# A helical minibinder against a GyrI-like domain

The binder covered a surface of a GyrI-like domain-containing protein from Bacteroidota where helices, strands and loops met, mixing hydrophobic side chains with polar and acidic ones. All structures and binding effects described here were computed, not measured.

Target sequence: MDNFKLDKDIDLCCVKAASFPDGIGEAHKKMNSIFKGDGRRRFGVSYSYDDRILYMAGEEIMKSEKIPPGFERYILREGSYFSFYIQDFPNNISQIEKSFSILTNDPRIDENGCCVECYFPEGAKFENAKDVRCMVRIAD

Starting binder, 64 residues: MSHEEHLEELVERIEERLEKKGGISEERREELIEEFRDQFEAAKGDDMLVAFVAIYFFQMIRRN

The binder laid its third helix across this surface, from target Phe89 to Ser48, while its first helix hydrogen-bonded to target Glu97, Ser101, Thr104 and Asn105. Each mutant was compared with the best design so far, and its swaps were carried forward only where stated.

## 1. Position 52

Leucine went in place of Phe52, which had packed from the third helix against target Phe20, Ile24, Tyr55 and Glu117. With this swap, the predicted association deteriorated sharply. No reliable bound arrangement emerged, perhaps because branched leucine could not reproduce the fit of a flat ring.

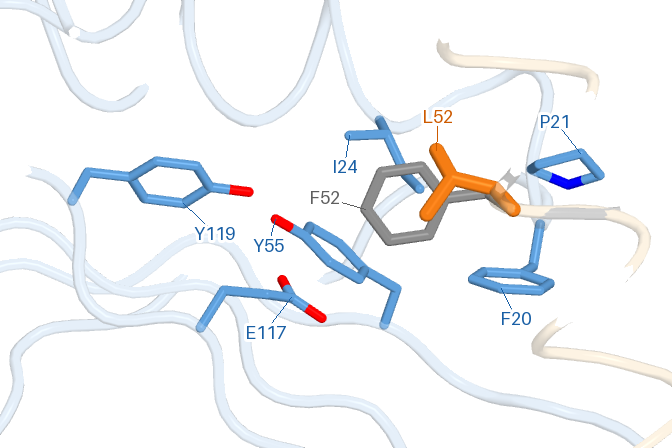
Leucine (orange) in place of Phe52 (gray), with target residues including Phe20, Ile24 and Tyr55 in blue. Throughout, dashed lines are the polar contacts of just the one model drawn; the text follows the consensus of the predictions, so the two can differ.

## 2. Position 62

Glutamate went in place of Arg62, which had touched target Thr104 and Ile109 and hydrogen-bonded to the Gly113 backbone. The predicted outcome was a large loss, with no credible complex. The new negative charge was probably repelled by nearby target Asp106 and Glu111.

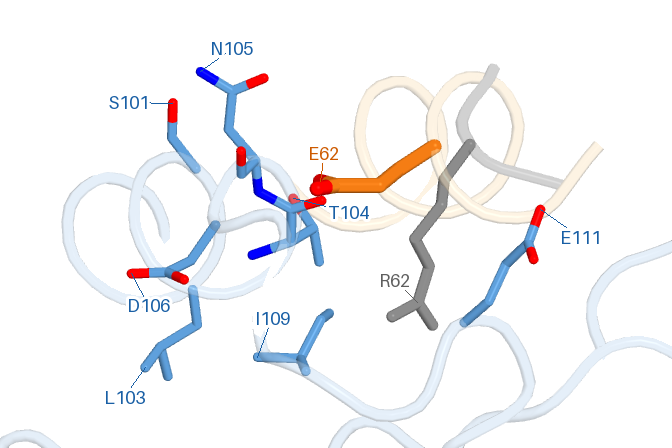
Glutamate in place of Arg62, overlaid on the earlier pose near target Thr104, Asp106 and Glu111.

## 3. Positions 49 and 54

This mutant had arginine in place of Leu49 and valine in place of Ala54, which had touched target Pro21 and Glu97, respectively. It was predicted to be a far weaker binder, and its placement was uncertain. Either charge at a nonpolar contact or branching within the helix could have been responsible.

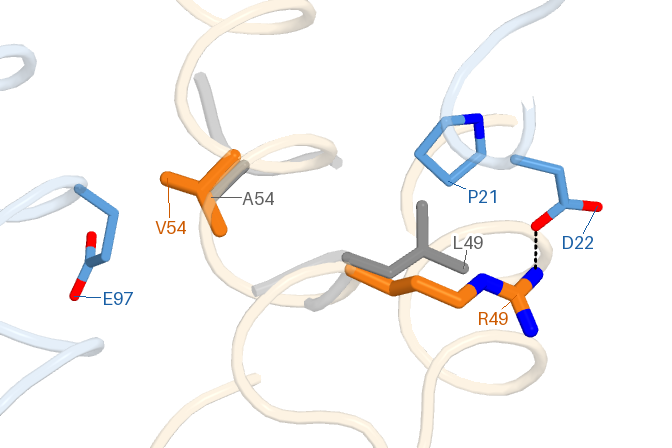
Arginine in place of Leu49 and valine in place of Ala54, with target Pro21, Asp22 and Glu97.

## 4. Position 59

Methionine went in place of Gln59, which had hydrogen-bonded to target Ser46 and packed against Ile53 and Cys115. The mutant was expected to surpass the starting design in binding, and it became the best design so far. Met59 touched all three residues and added target Tyr47. A flexible, nonpolar chain apparently suited these strands better than an amide, despite the lost hydrogen bond.

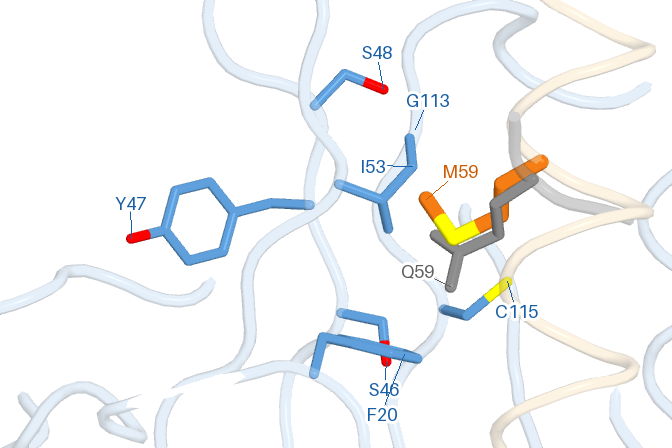
Methionine in place of Gln59, with target Ser46, Tyr47, Ile53 and Cys115.

## 5. Positions 51, 55 and 63

Asparagine went in place of Ala51, leucine in place of Ile55 and glutamine in place of Arg63. Ala51 had touched target Ile96 and Glu97, Ile55 had touched target Phe100 and Cys115, and Arg63 had hydrogen-bonded to the target's Asp50 backbone. Binding was presumably much reduced, and no dependable pose appeared. Crowding against the target helix was possible, but no swap was isolated.

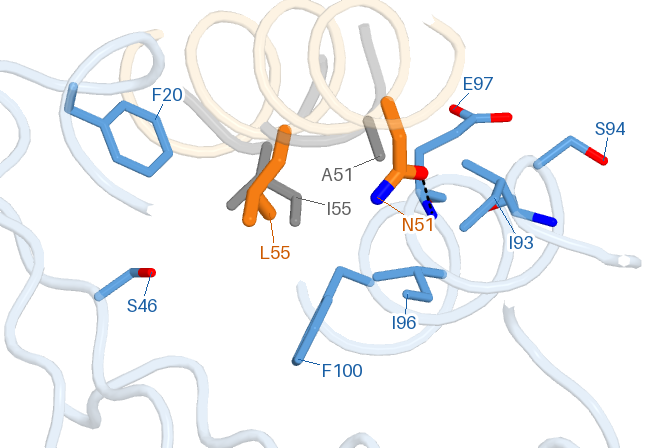
Asparagine in place of Ala51 and leucine in place of Ile55, with target Ile96, Glu97 and Phe100.

## 6. Positions 52 and 60

Histidine went in place of Phe52, the ring beside target Tyr55, and glutamine in place of Met60, which had grazed target Ile53. The pair seemed inconsequential for predicted binding. His52 kept the ring's contacts and added a hydrogen bond to target Glu117, while Gln60 remained peripheral. Set beside the leucine mutant, this suggested that a flat ring mattered more than hydrophobicity at position 52.

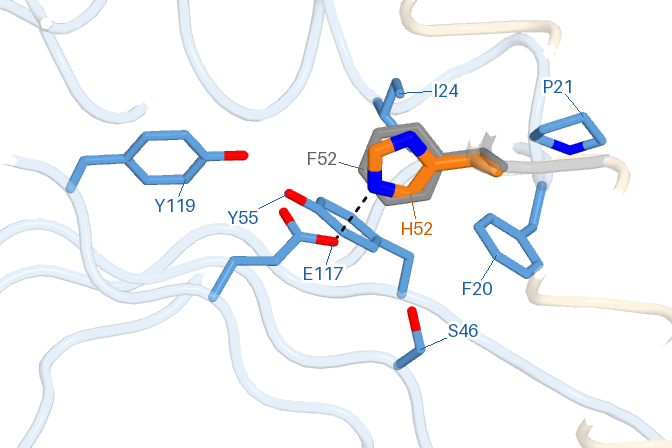
Histidine in place of Phe52, with target Phe20, Ile24, Tyr55 and Glu117.

## 7. Positions 55 and 62

Leucine went in place of Ile55, beside target Phe100, and glutamate in place of Arg62, now hydrogen-bonded to the backbone of target Glu111 and Gly113. The modelled association deteriorated severely, leaving no convincing complex. Glu62 had been damaging alone, so little could be inferred about Leu55.

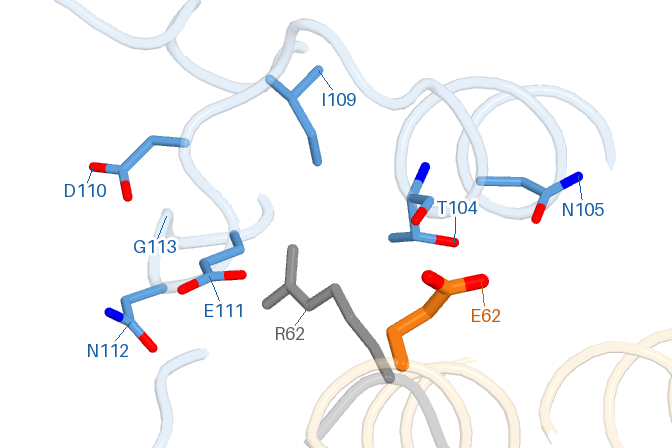
Glutamate in place of Arg62, overlaid on the earlier pose near target Asp110, Glu111 and Gly113.

## 8. Positions 3, 56 and 60

Phenylalanine went in place of His3, alanine in place of Tyr56 and leucine in place of Met60. His3 had no stable partner, Tyr56 had packed against target Phe20 and Ile53, and Met60 had brushed that isoleucine. The predicted outcome was an improvement, and all three swaps were carried forward.

Ala56 retained both contacts, Leu60 packed against target Arg52 and Ile53, and Phe3 made no lasting contact. A smaller residue at 56 may have let the helix settle, although credit could not be divided.

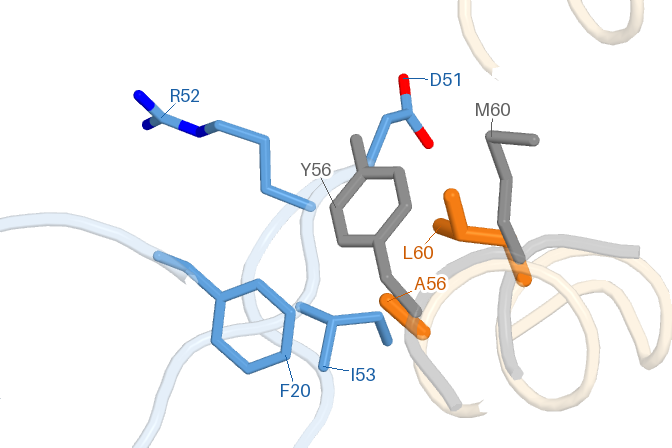
Alanine in place of Tyr56 and leucine in place of Met60, with target Phe20, Arg52 and Ile53.

## 9. Positions 17, 49 and 62

This mutant had tryptophan in place of Arg17, isoleucine in place of Leu49 and methionine in place of Arg62. The arginines had hydrogen-bonded to target Ser101 and the Glu111 backbone, respectively, while Leu49 had touched target Pro21 and Asp22. It was predicted to bind far more weakly, without a trustworthy pose. Losing both arginines' hydrogen bonds may have contributed.

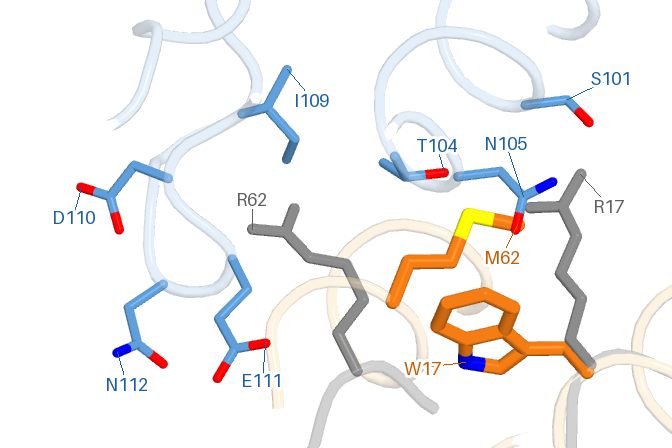
Tryptophan in place of Arg17 and methionine in place of Arg62, overlaid on the earlier pose near target Ser101 and Glu111.

## 10. Positions 54 and 59

Leucine went in place of both Ala54, beside target Glu97, and Met59, which had touched target Ser46, Tyr47, Ile53 and Cys115. The mutant was expected to fall far short of the best design so far. Both leucines kept those partners, and binder Arg13 gained a salt bridge to target Glu97. Binder His6 and Arg13 lost hydrogen bonds, however, hinting that added bulk had disturbed the first helix.

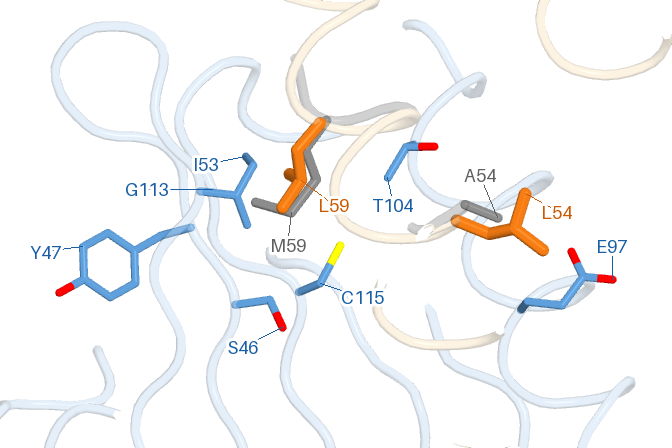
Leucine in place of Ala54 and Met59, with target Glu97, Ile53 and Cys115.

## 11. Positions 48 and 59

Leucine went in place of both Met48, beside target Ile93, and Met59, on the target's strands. Binding was presumably greatly reduced. Leu48 kept its contact, but Leu59 did not reach target Tyr47. The shorter, branched chain may have fitted the strands less well.

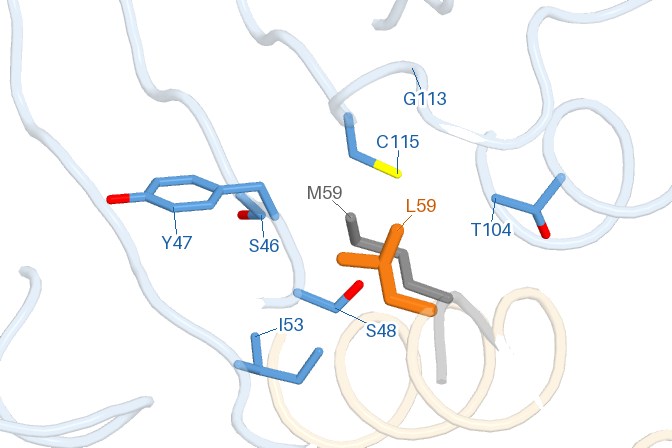
Leucine in place of Met59, with target Ser46, Tyr47, Ile53 and Cys115.

## 12. Positions 52 and 62

Methionine went in place of Phe52, beside target Ile24 and Tyr55, and valine in place of Arg62, beside target Thr104 and Glu111. The pair seemed highly unfavorable to predicted binding, and no well-defined complex formed. This was consistent with a need for a ring at 52, although valine could also have contributed.

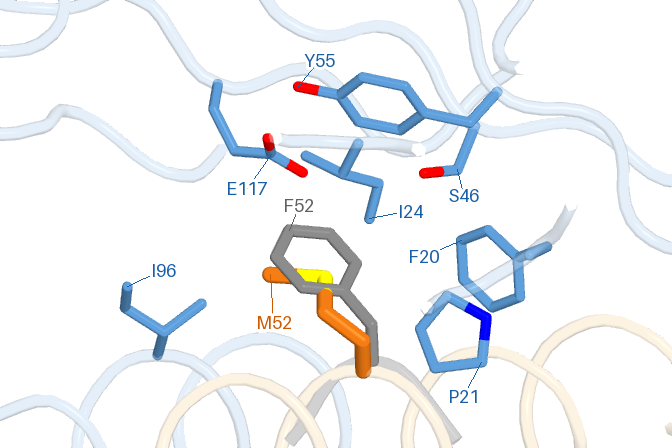
Methionine in place of Phe52, with target Phe20, Ile24 and Tyr55.

## 13. Positions 56 and 59

Phenylalanine went in place of Ala56, beside target Phe20 and Ile53, and leucine in place of Met59, beside target Tyr47 and Cys115. The computed association deteriorated greatly. Phe56 kept alanine's partners, but Leu59 missed target Tyr47, and binder Ile55 and Phe58 also lost contacts. The recurrence of Leu59 in such losses cast suspicion on it.

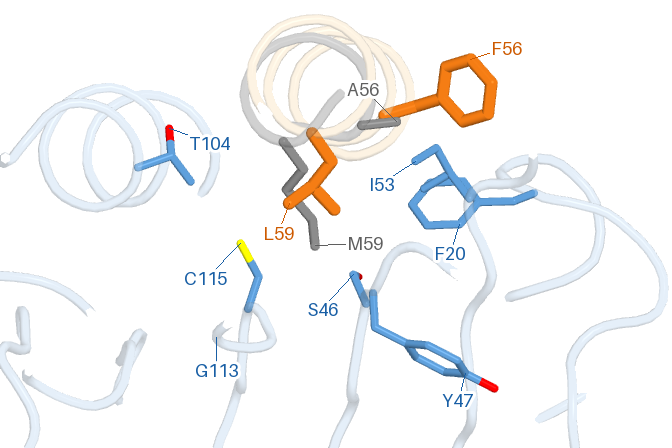
Phenylalanine in place of Ala56 and leucine in place of Met59, with target Phe20, Tyr47 and Ile53.

## 14. Positions 10, 59 and 64

Glutamate went in place of Leu10, proline in place of Met59 and leucine in place of Asn64. Leu10 had grazed target Glu97, Met59 had lain on the strands, and Asn64 had no steady partner. The predicted outcome was a heavy loss. Glu10 brought a like charge close to target Glu97, Pro59 kept only target Tyr47 and Cys115, and Leu64 skimmed target Asp51. Repulsion and helix distortion by proline were both plausible causes.

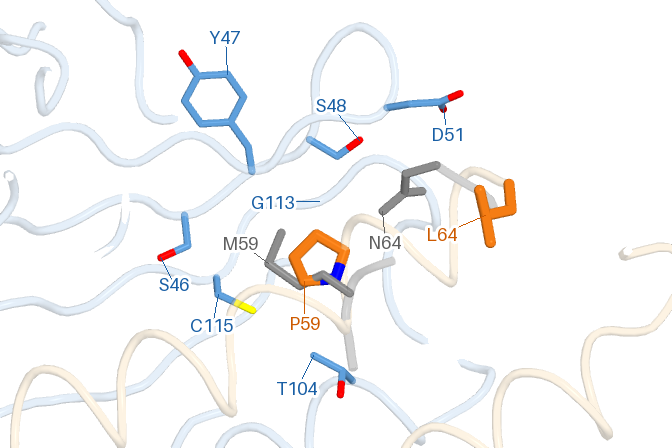
Proline in place of Met59 and leucine in place of Asn64, with target Tyr47, Asp51 and Cys115.

## 15. Positions 31 and 55

This mutant had arginine in place of Glu31, a second-helix residue without steady target contact, and alanine in place of Ile55, which had touched target Glu97, Phe100 and Cys115. It was predicted to be the stronger binder and became the best design so far.

Arg31 formed a salt bridge with target Asp51, as did binder Arg28, while Ala55 touched only target Phe100. Binder Leu32 and Gln39 gained contacts, and Met59 shifted toward target Ile109 and Gly113. Complementary charge and reduced bulk may together have drawn the second helix into the interface.

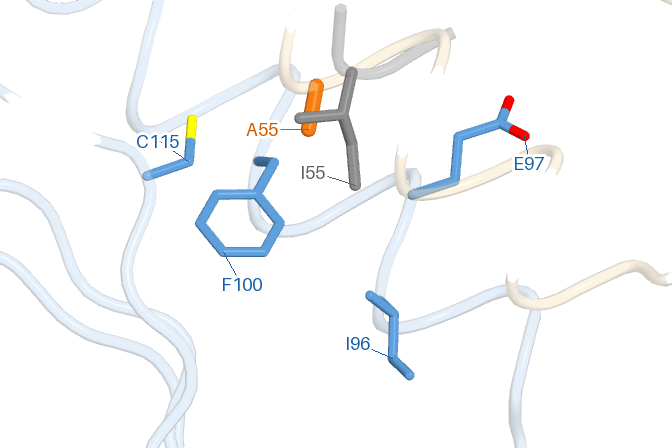
Alanine in place of Ile55, with target Glu97, Phe100 and Cys115.

## 16. Position 62

Leucine went in place of Arg62, which now formed a salt bridge with target Glu111 and hydrogen-bonded to the backbone of Thr104 and Asp106. The mutant was expected to roughly equal the best design so far. Leu62 simply packed against target Glu111, and Met59 gained target Val136. Positive charge therefore seemed dispensable in this background, and the earlier glutamate had probably done harm through its own charge.

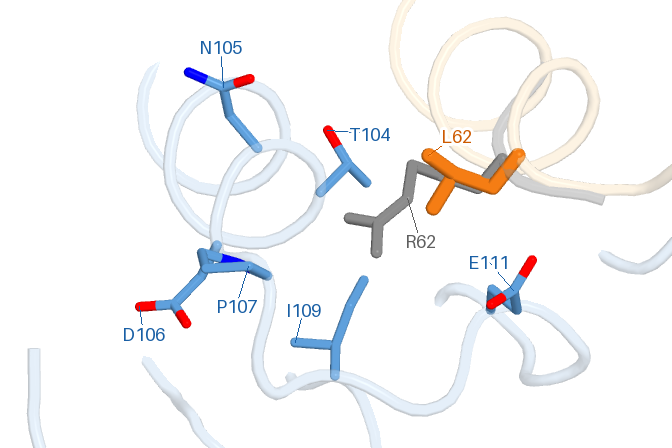
Leucine in place of Arg62, with target Thr104, Asp106 and Glu111.

## 17. Positions 59 and 60

Leucine went in place of Met59, which had touched target Thr104, Ile109, Glu111, Gly113 and Cys115, and isoleucine in place of Leu60, beside target Ser48, Asp51 and Ile53. Binding was presumably much reduced. Leu59 lay against target Ser46, Tyr47 and Cys115, Ile60 traded target Ser48 for Arg52, and binder Arg17 lost its hydrogen bonds to target Ser101 and Thor104's side of the helix. Leucine may have lacked methionine's reach, though it was never tested alone.

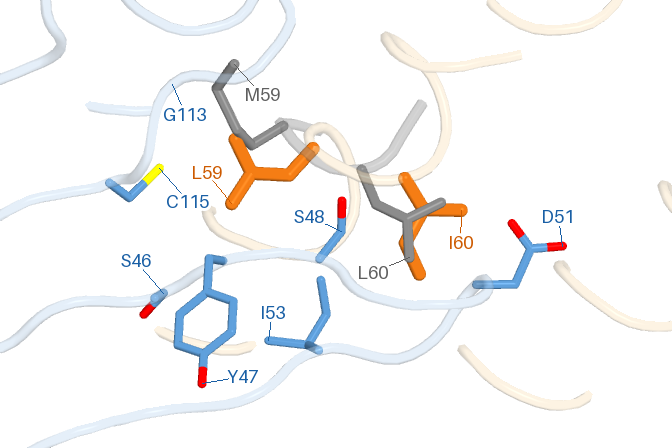
Leucine in place of Met59 and isoleucine in place of Leu60, with target Ser46, Ile53 and Cys115.

## 18. Positions 28, 43 and 55

Glutamate went in place of Arg28, leucine in place of Ala43 and histidine in place of Ala55. The old residues had, respectively, paired with target Asp51, grazed Pro21 and packed against Phe100. The combination seemed strongly unfavorable to predicted binding, and no reliable pose was found. Charge reversal beside the aspartate and crowding at 55 were both likely liabilities.

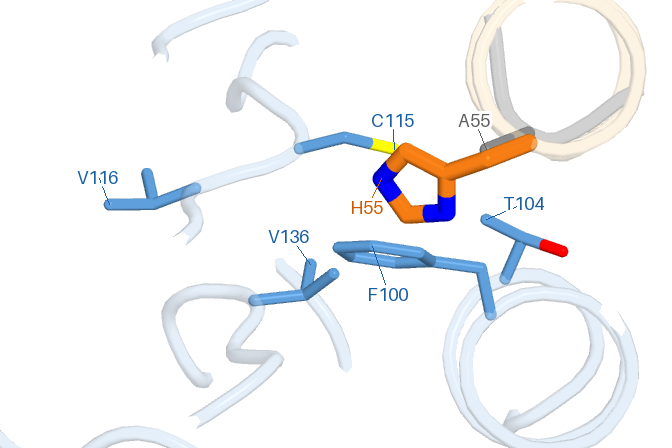
Histidine in place of Ala55, overlaid on the earlier pose near target Phe100, Thr104 and Cys115.

## The resulting design

The best design overall was mutant 15, which had acquired Phe3, Arg31, Ala55, Ala56, Met59 and Leu60. It was predicted to bind far better than the start, through a confidently modelled interface.

Final sequence: MSFEEHLEELVERIEERLEKKGGISEERRERLIEEFRDQFEAAKGDDMLVAFVAAAFFMLIRRN

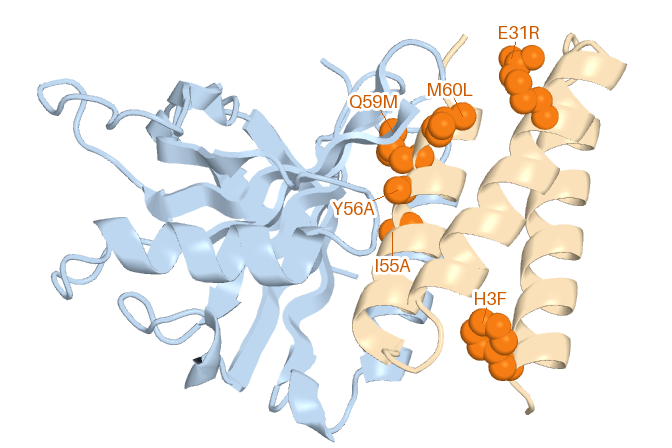
The final complex, with the target pale blue, the binder pale orange and the changed side chains as orange spheres.

## What the predictions favored

The binder's third helix carried the interface. The predictions favored a flat ring at 52, near target Ile24 and Glu117, and flexible methionine at 59, beside target Cys115. Alanines at 55 and 56, leucine at 60 and arginine at 31 also featured, though each arrived with other swaps. Binder Arg28 and Arg31 paired with target Asp51, Arg17 hydrogen-bonded to target Ser101 and Thr104, and Met48 covered the hydrophobic patch around target Ile93. Position 62 accepted arginine or, in the final background, leucine.

The predictions argued against leucine at 52 and glutamate at 62. Less directly, they disfavored leucine or proline at 59, histidine or leucine at 55, and acidic residues facing target Asp51 or Glu97.